Designing a nanobody against a MaoC family dehydratase

How does a binder grip a surface that is part exposed backbone, part grease and part charge? This site on a MaoC family dehydratase from Actinomycetes has all three: a strand edge that offers hydrogen bonds, helices bearing hydrophobic side chains, and a pair of acidic residues.

Target: MTPVPEPAGTRHLTLDTALAWAEVVDDRNPLHTDPEFAATTRFQRPIAHGSLLFALICDALQQGGAHHGDLTVRFRAPVPLGSTVALERDGAGVRLRCGDHRPVDVTWSPTPADPPSKEHSP

Starting nanobody: QVQLQESGGGLVQAGGSLRLSCAASGRTFGIFRMGWFRQAPGTEREFVAAIIWSSRRTYYADSVKGRFTISIDKAKNTVYLQMNSLKPEDTAVYYCAAVAELNPNIIKLYWGQGTQVTVSS

A model of the two together, with the target as the first chain:
């Protein structure tokens, strides 16, 4: 009933964001949470959890009215903490953009809308 | 591929209780989150509860806190939703959801087919 008019938007992905998310998903890999460790890697900075990016995509889909369907997210490039990501409408789905790049491919296939409820089965 | 099968729905009087189950089968190795959503006819699908597979940490929508409890049985790859103090507004089709990492570069959302819960006053 209440469509959210602004499902797309920007999110600033900070170290505090990553630390809070690490608690939620029980994934404290220092690549996501420890700037000193990340500096020793080819990424140079901590990178966002794939599961966090997935959750942001789900939230944007739901706020845009996408309620039931098949979702696959393919991660093409890391998203460093400190980045701002934009969640933008893409037809019935969404895309996630970071600057001029799209680090994530989102495949969303909605299930046919609102099947008849539990009335008699035809 | 992961397949989810819900069970335990039905008709119950207001104030009553019901327990939903959702068994995951197939390639379940990468599941890291399971949960429940619900949808009444003509409304948006609503988050109900989620549980983190590894830690069993739980999250609930405000509308169900204190009344519903989500839990898992890892040996059976099954998530449960215990629903107590049911109200007519809890009437909906309840969908199980699982989020799985298929490989380091792919995360996929899976849905069950739903189970009807009807709470009569």
């Amino acid at each position: 009933m209440t469509p959210v008019p602004e499902p797309a938007g920007t999110r600033h992905l900070t170290l505090d964001t990553a630390l809070a998310w690490a608690e939620v998903v029980d994934d404290r890999n220092p690549l996501h949470t420890d700037p000193e460790f990340a500096a020793t890697t080819r990424f140079q900075r901590p990178i966002a959890h794939g599961s966090l990016l997935f959750a942001l995509i789900c939230d944007a889909l739901q706020q845009g009215g996408a309620h039931h369907g098949d979702l696959t997210v393919r991660f093409r490039a890391p998203v460093p903490l400190g980045s701002t990501v934009a969640l933008e409408r893409d037809g019935a789905g969404v895309r996630l953009r970071c600057g001029d790049h799209r680090p994530v491919d989102v495949t969303w296939s909605p299930t046919p809308a609102d099947p008849p409820s539990k009335e008699h089965s035809p | 591929q992961v397949q989810l099968q819900e069970s335990g729905g039905g008709l119950v009087q207001a104030g009553g209780s019901l327990r939903l189950s959702c068994a995951a089968s197939g390639r379940t190795f990468g599941i890291f989150r399971m949960g429940w959503f619900r949808q009444a006819p003509g409304t948006e699908r609503e988050f109900v509860a989620a549980i983190i597979w590894s830690s069993r940490r739980t999250y609930y929508a405000d509308s169900v806190k204190g009344r519903f409890t989500i839990s898992i049985d890892k040996a059976k790859n099954t998530v449960y939703l215990q629903m107590n103090s049911l109200k007519p507004e809890d009437t909906a089709v309840y969908y199980c959801a699982a989020v799985a990492e298929l490989n380091p570069n792919i995360i996929k959302l899976y849905w069950g087919q739903g189970t009807q819960v009807t709470v009569s006053s």

The structures and binding effects described here may be plausible, but all are computed and none is measured. Residues are numbered sequentially along each chain, not by an antibody scheme.

At the start, the nanobody's CDR3 loop runs along the strand, with Asn105, Ile107 and Leu109 pairing backbone to backbone with target Phe75, Val73 and Leu71. CDR2 faces target residues Glu23 to Asp26. Every mutation is in the nanobody, and each mutant is built on and compared with the best design so far.

1. What happens on changing serine 54 to arginine and leucine 109 to threonine? Result: the mutant ranks better, and both mutations are kept. In CDR2, Ser54 only grazes target Asp26, whereas Arg54 lies against it and hydrogen bonds to its backbone. Thr109 stays against target Phe54 and trades packing on target Leu71 for extra hydrogen bonds to the strand backbone at Gly69 and Leu71. The nanobody shifts, gaining and losing bonds elsewhere, and neither mutation can be credited alone.

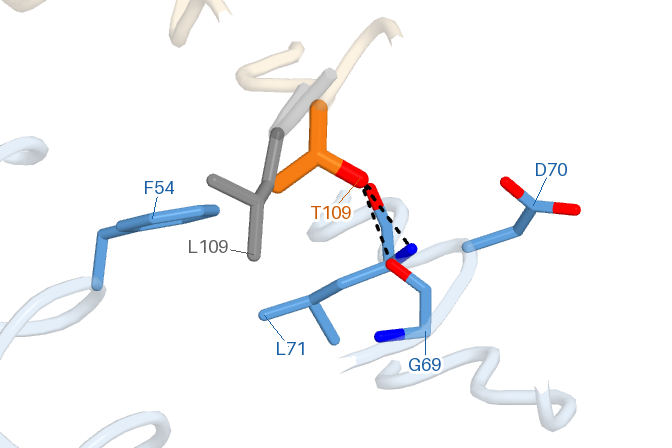
Leucine 109 to threonine beside target Phe54, Gly69 and Leu71, with the old side chain gray, the new one orange and target residues blue. Throughout, dashed lines are the polar contacts of just the one model drawn; the description keeps to bonds found in a majority of the models.

2. What about arginine 54 to asparagine with lysine 108 to leucine? Result: the pair is predicted to be very harmful. It removes the side chains that hydrogen bond to target Asp26 and Thr72. That loss may matter, but the mutant cannot be placed reliably, so its contacts are unknown.

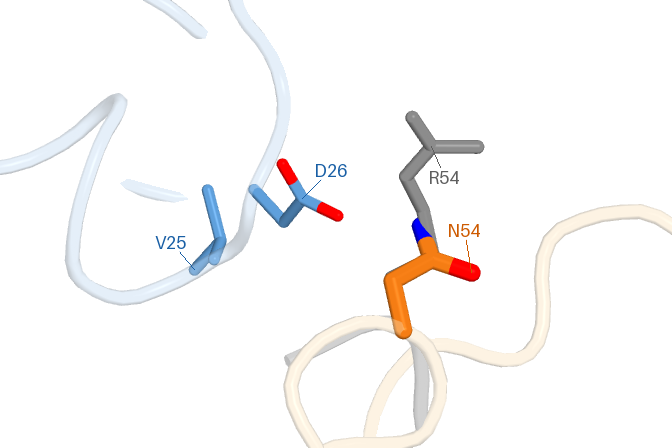
Arginine 54 to asparagine, overlaid on the earlier pose near target Val25 and Asp26.

3. How do arginine 57 to phenylalanine, isoleucine 106 to glycine and isoleucine 107 to valine fare? Result: they rank far worse. No dependable structure emerges. Likely costs include Arg57's salt bridge to target Glu23, Ile106's packing against target Arg74, and a shorter reach into the patch formed by target Gly50, Ser51, Phe54 and Phe75, where Ile107 sits.

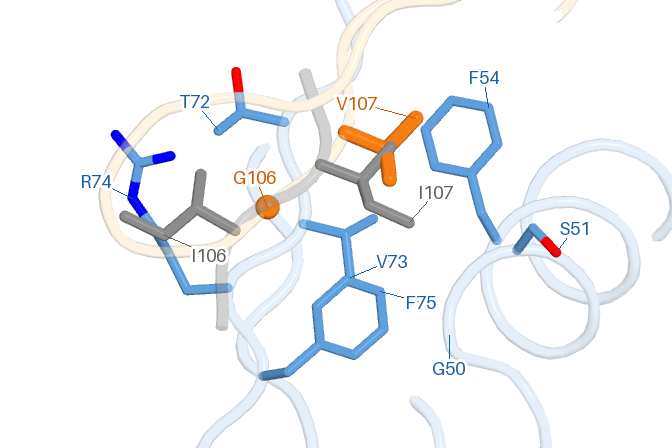
Isoleucine 107 to valine and isoleucine 106 to glycine, near target Phe54, Arg74 and Phe75.

4. What follows from phenylalanine 32 to tyrosine, isoleucine 107 to glycine and threonine 109 to glutamate? Result: the calculation strongly disfavors them. The binding geometry is uncertain, but glycine would vacate the hydrophobic patch, and glutamate would put a charge beside target Phe54. In CDR1, the ring touching target Ser51 also gains a hydroxyl.

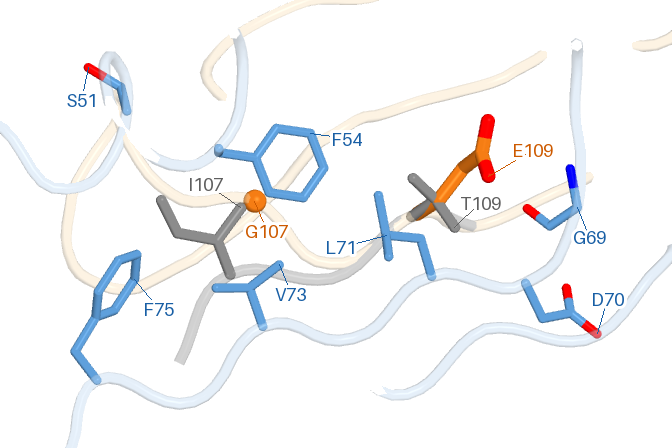
Isoleucine 107 to glycine and threonine 109 to glutamate, overlaid on the earlier pose near target Phe54, Leu71 and Phe75.

5. And phenylalanine 32 to aspartate with isoleucine 106 to tryptophan? Result: this is computed to be highly unfavorable. A charge replaces the ring against target Ser51, and a much larger group replaces the one against target Arg74. Without a trustworthy structure, the cause stays open.

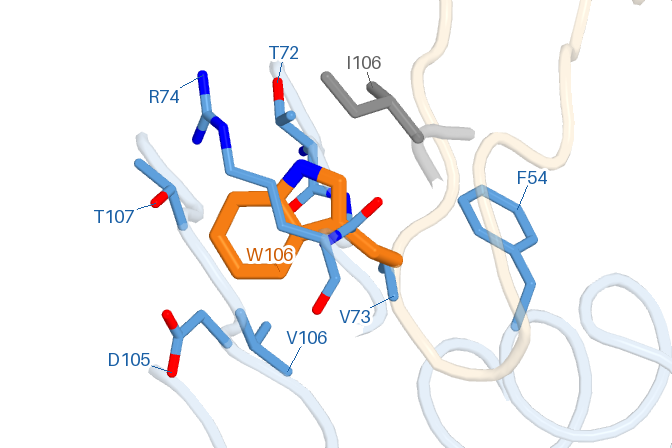
Isoleucine 106 to tryptophan, overlaid on the earlier pose near target Thr72, Val73 and Arg74.

6. What do arginine 33 to glutamine and isoleucine 52 to phenylalanine do? Result: they are predicted to be helpful, and both carry forward. Ile52 touches only target Val25, while Phe52 spans Trp21, Val24 and Val25 on that helix. A broad ring covering more hydrophobic surface plausibly explains the gain, even as Lys108 loses its bond to target Thr72. Position 33 makes no lasting contact either way, though it could contribute indirectly.

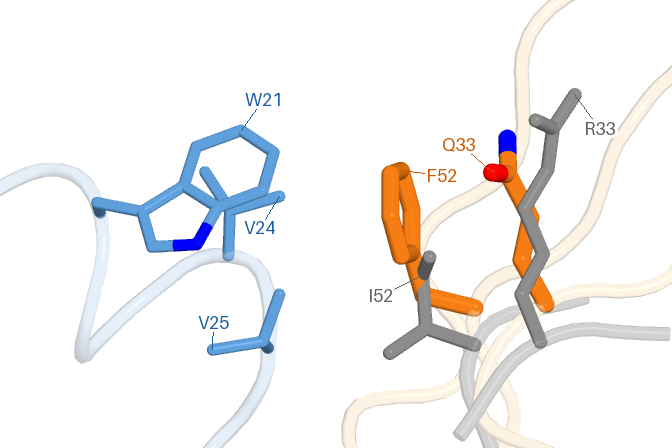
Isoleucine 52 to phenylalanine and arginine 33 to glutamine, with target Trp21, Val24 and Val25.

7. How about arginine 27 to glycine and lysine 108 to threonine? Result: the mutant ranks worse. Thr108 hydrogen bonds to target Thr72 and the backbone of target Leu71, which Lys108 only brushes, but Thr109 loses its bond to target Gly69. Position 27, in CDR1, has no steady contact before or after. These contacts do not clearly explain the decline.

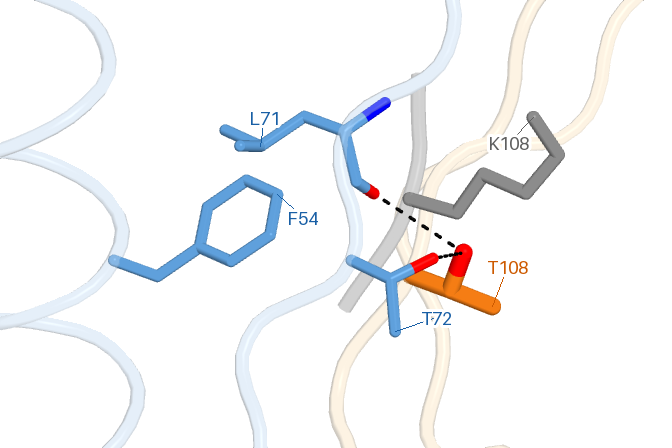
Lysine 108 to threonine, near target Phe54, Leu71 and Thr72.

8. What comes of serine 55 to arginine and threonine 109 to tyrosine? Result: the pair is strongly disfavored by the calculation. Arg55 swaps a hydrogen bond to the backbone of target Val24 for a salt bridge with target Asp26. Tyr109 reaches target Cys58 but gives up threonine's extra bonds to the strand. The nanobody moves, suggesting that the larger residues fit less well.

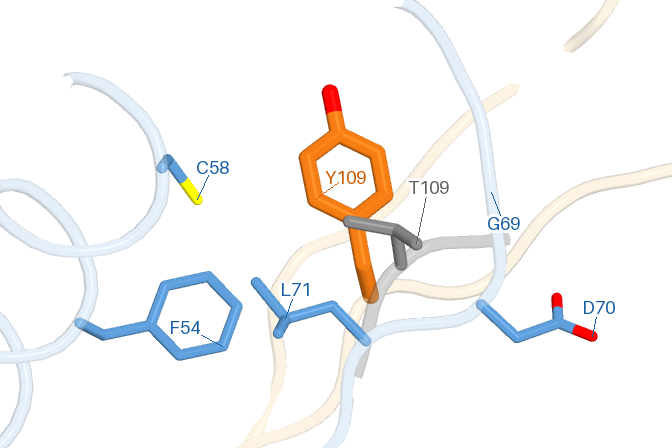
Threonine 109 to tyrosine, near target Phe54, Cys58, Gly69 and Leu71.

9. What if we change isoleucine 106 to leucine, isoleucine 107 to glutamate and threonine 109 to isoleucine? Result: the mutant ranks far worse. Its placement is unresolved. Burying glutamate by target Phe54 and Phe75 would probably be costly, and Ile109 has no hydroxyl to offer the strand.

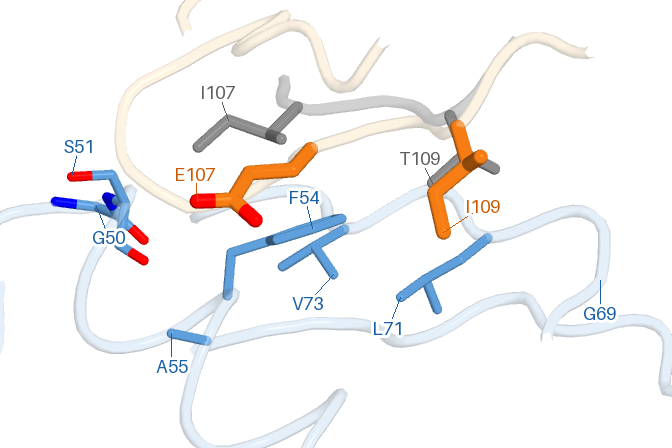
Isoleucine 107 to glutamate and threonine 109 to isoleucine, overlaid on the earlier pose near target Ser51, Phe54 and Leu71.

10. Where do arginine 54 to serine and asparagine 105 to aspartate lead? Result: they are computed to be unfavorable. Ser54 still touches target Asp26 but loses the hydrogen bond and the salt bridge that Arg54 makes there in the best design so far. Asp105 keeps the backbone pairing with target Phe75. The visible loss is at position 54, although the new charge may also count.

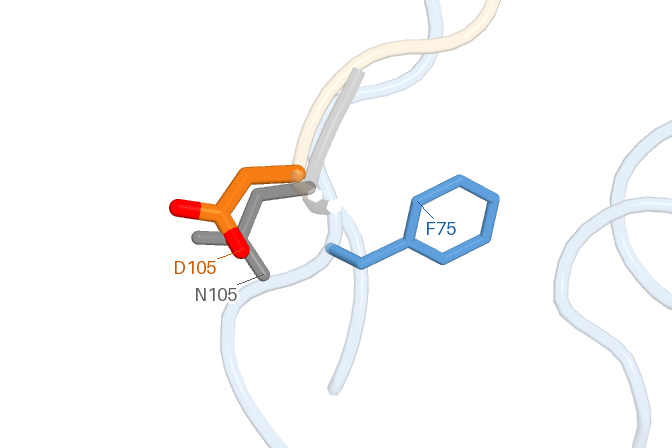
Asparagine 105 to aspartate, beside target Phe75.

11. What is the effect of asparagine 105 to tryptophan and lysine 108 to phenylalanine? Result: it is predicted to be very harmful. Asn105 binds through its backbone and Lys108 hardly meets the target, so the old contacts explain little, and the new ones are uncertain. Two bulky rings may disturb the shape of CDR3.

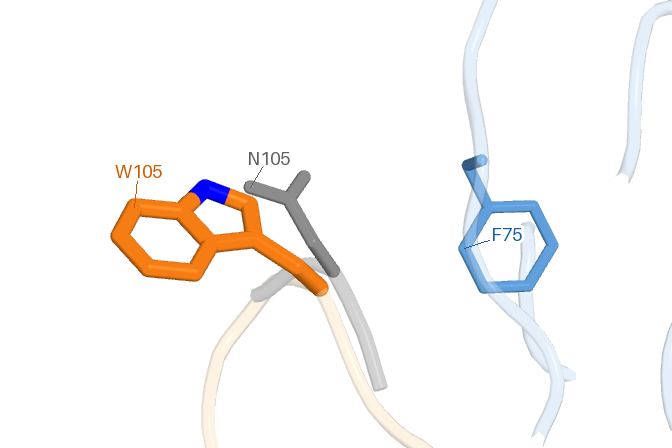
Asparagine 105 to tryptophan, beside target Phe75.

12. How do isoleucine 107 to tyrosine and threonine 109 to lysine compare? Result: they rank worse. Tyr107 touches the same residues as isoleucine, and Lys108 regains its bond to target Thr72 as the nanobody shifts. Lys109, however, keeps only its backbone pairing. Losing contact with target Phe54 and the extra strand bonds is a plausible cause.

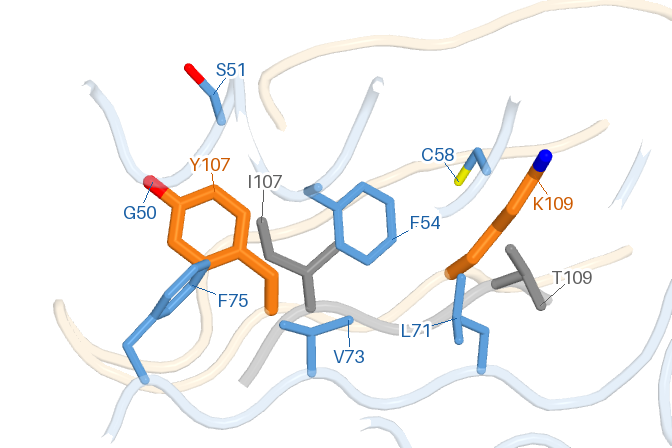
Isoleucine 107 to tyrosine and threonine 109 to lysine, near target Phe54, Leu71 and Phe75.

13. What about arginine 54 to serine with isoleucine 107 to leucine? Result: the pair is predicted to be harmless, ranking about the same, and is not kept. Ser54 holds target Asp26 by a hydrogen bond, without the salt bridge. Leu107 leaves target Gly50 but keeps the rest of the patch, while Phe32 and Ser55 gain contact with target Val25. Gains and losses may cancel.

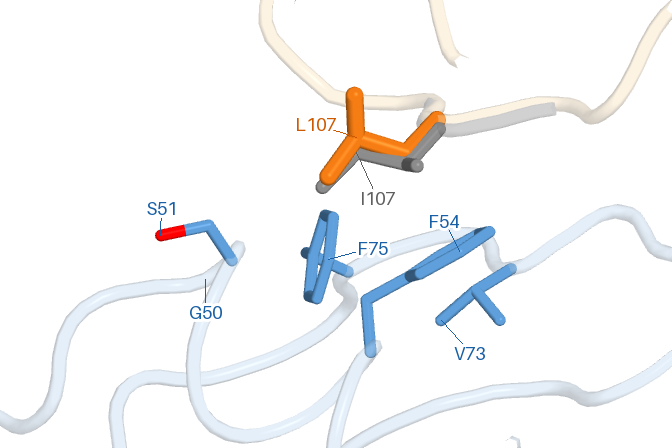
Isoleucine 107 to leucine, near target Gly50, Ser51, Phe54 and Phe75.

14. What happens with tyrosine 59 to lysine, proline 104 to asparagine and isoleucine 107 to methionine? Result: the calculation favors this mutant, which becomes the best design so far. Positions 59 and 104 give up faint contacts with target Val24 and Phe75, respectively. Flexible Met107 rests against target Ser51, Phe54 and Phe75, and Phe32 and Ser55 again reach target Val25. These contacts resemble the leucine mutant's, so retaining Arg54 may matter, but no single mutation is isolated.

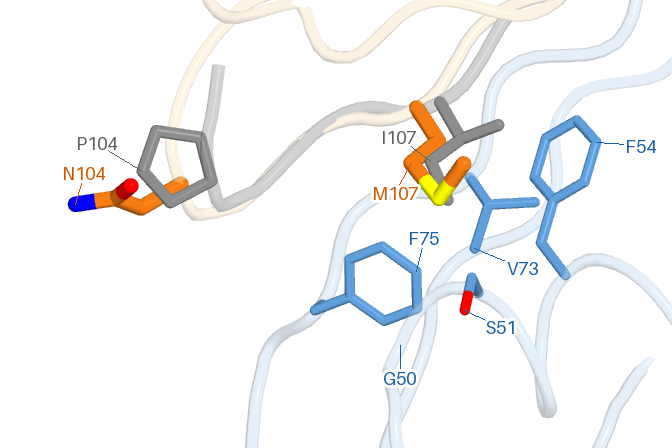
Isoleucine 107 to methionine and proline 104 to asparagine, near target Ser51, Phe54 and Phe75.

15. How do phenylalanine 32 to tyrosine, phenylalanine 52 to histidine and serine 55 to aspartate fare? Result: they are computed to be highly unfavorable. His52 loses the packing on target Trp21, Val24 and Val25, Asp55 loses the bond to target Val24, and Tyr32 leaves target Ser51 as the nanobody shifts. This more polar set seems ill suited to the hydrophobic helix face.

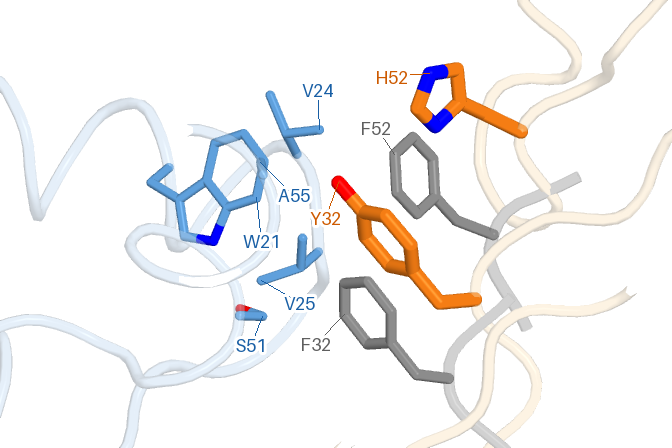
Phenylalanine 32 to tyrosine and phenylalanine 52 to histidine, near target Trp21, Val24, Val25 and Ser51.

The best design overall is mutant 14, which ranks far better than the start and has a confidently predicted interface. Its new residues are Gln33, Phe52, Arg54, Lys59, Asn104, Met107 and Thr109.

Final nanobody: QVQLQESGGGLVQAGGSLRLSCAASGRTFGIFQMGWFRQAPGTEREFVAAIFWRSRRTKYADSVKGRFTISIDKAKNTVYLQMNSLKPEDTAVYYCAAVAELNNNIMKTYWGQGTQVTVSS

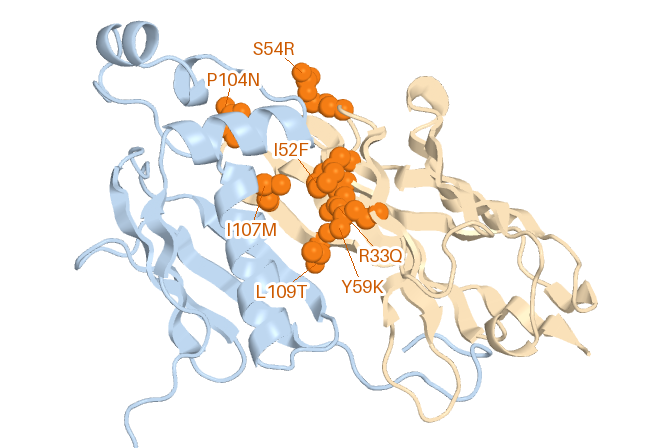
The final complex, with the target pale blue, the nanobody pale orange and side chains that differ from the start as orange spheres.

What does this target want? Along its strand, the predictions favor backbone pairing through nanobody positions 105, 107 and 109, with Ile106 against target Arg74. Position 107 suits a medium-sized hydrophobic side chain such as methionine. Position 109 suits threonine, which can both touch target Phe54 and hydrogen bond to the strand. Around the target's Trp21 helix, they favor phenylalanines at nanobody positions 32 and 52, a small hydrogen bond donor at 55, and arginines at 54 and 57 facing target Asp26 and Glu23.

The predictions disfavor mutants with glycine or a charge at 107, bulky or charged residues at 109, large rings at 105, 106 or 108, or more polar groups at 32 and 52. Because every mutant combines mutations, these preferences for individual positions remain inferences.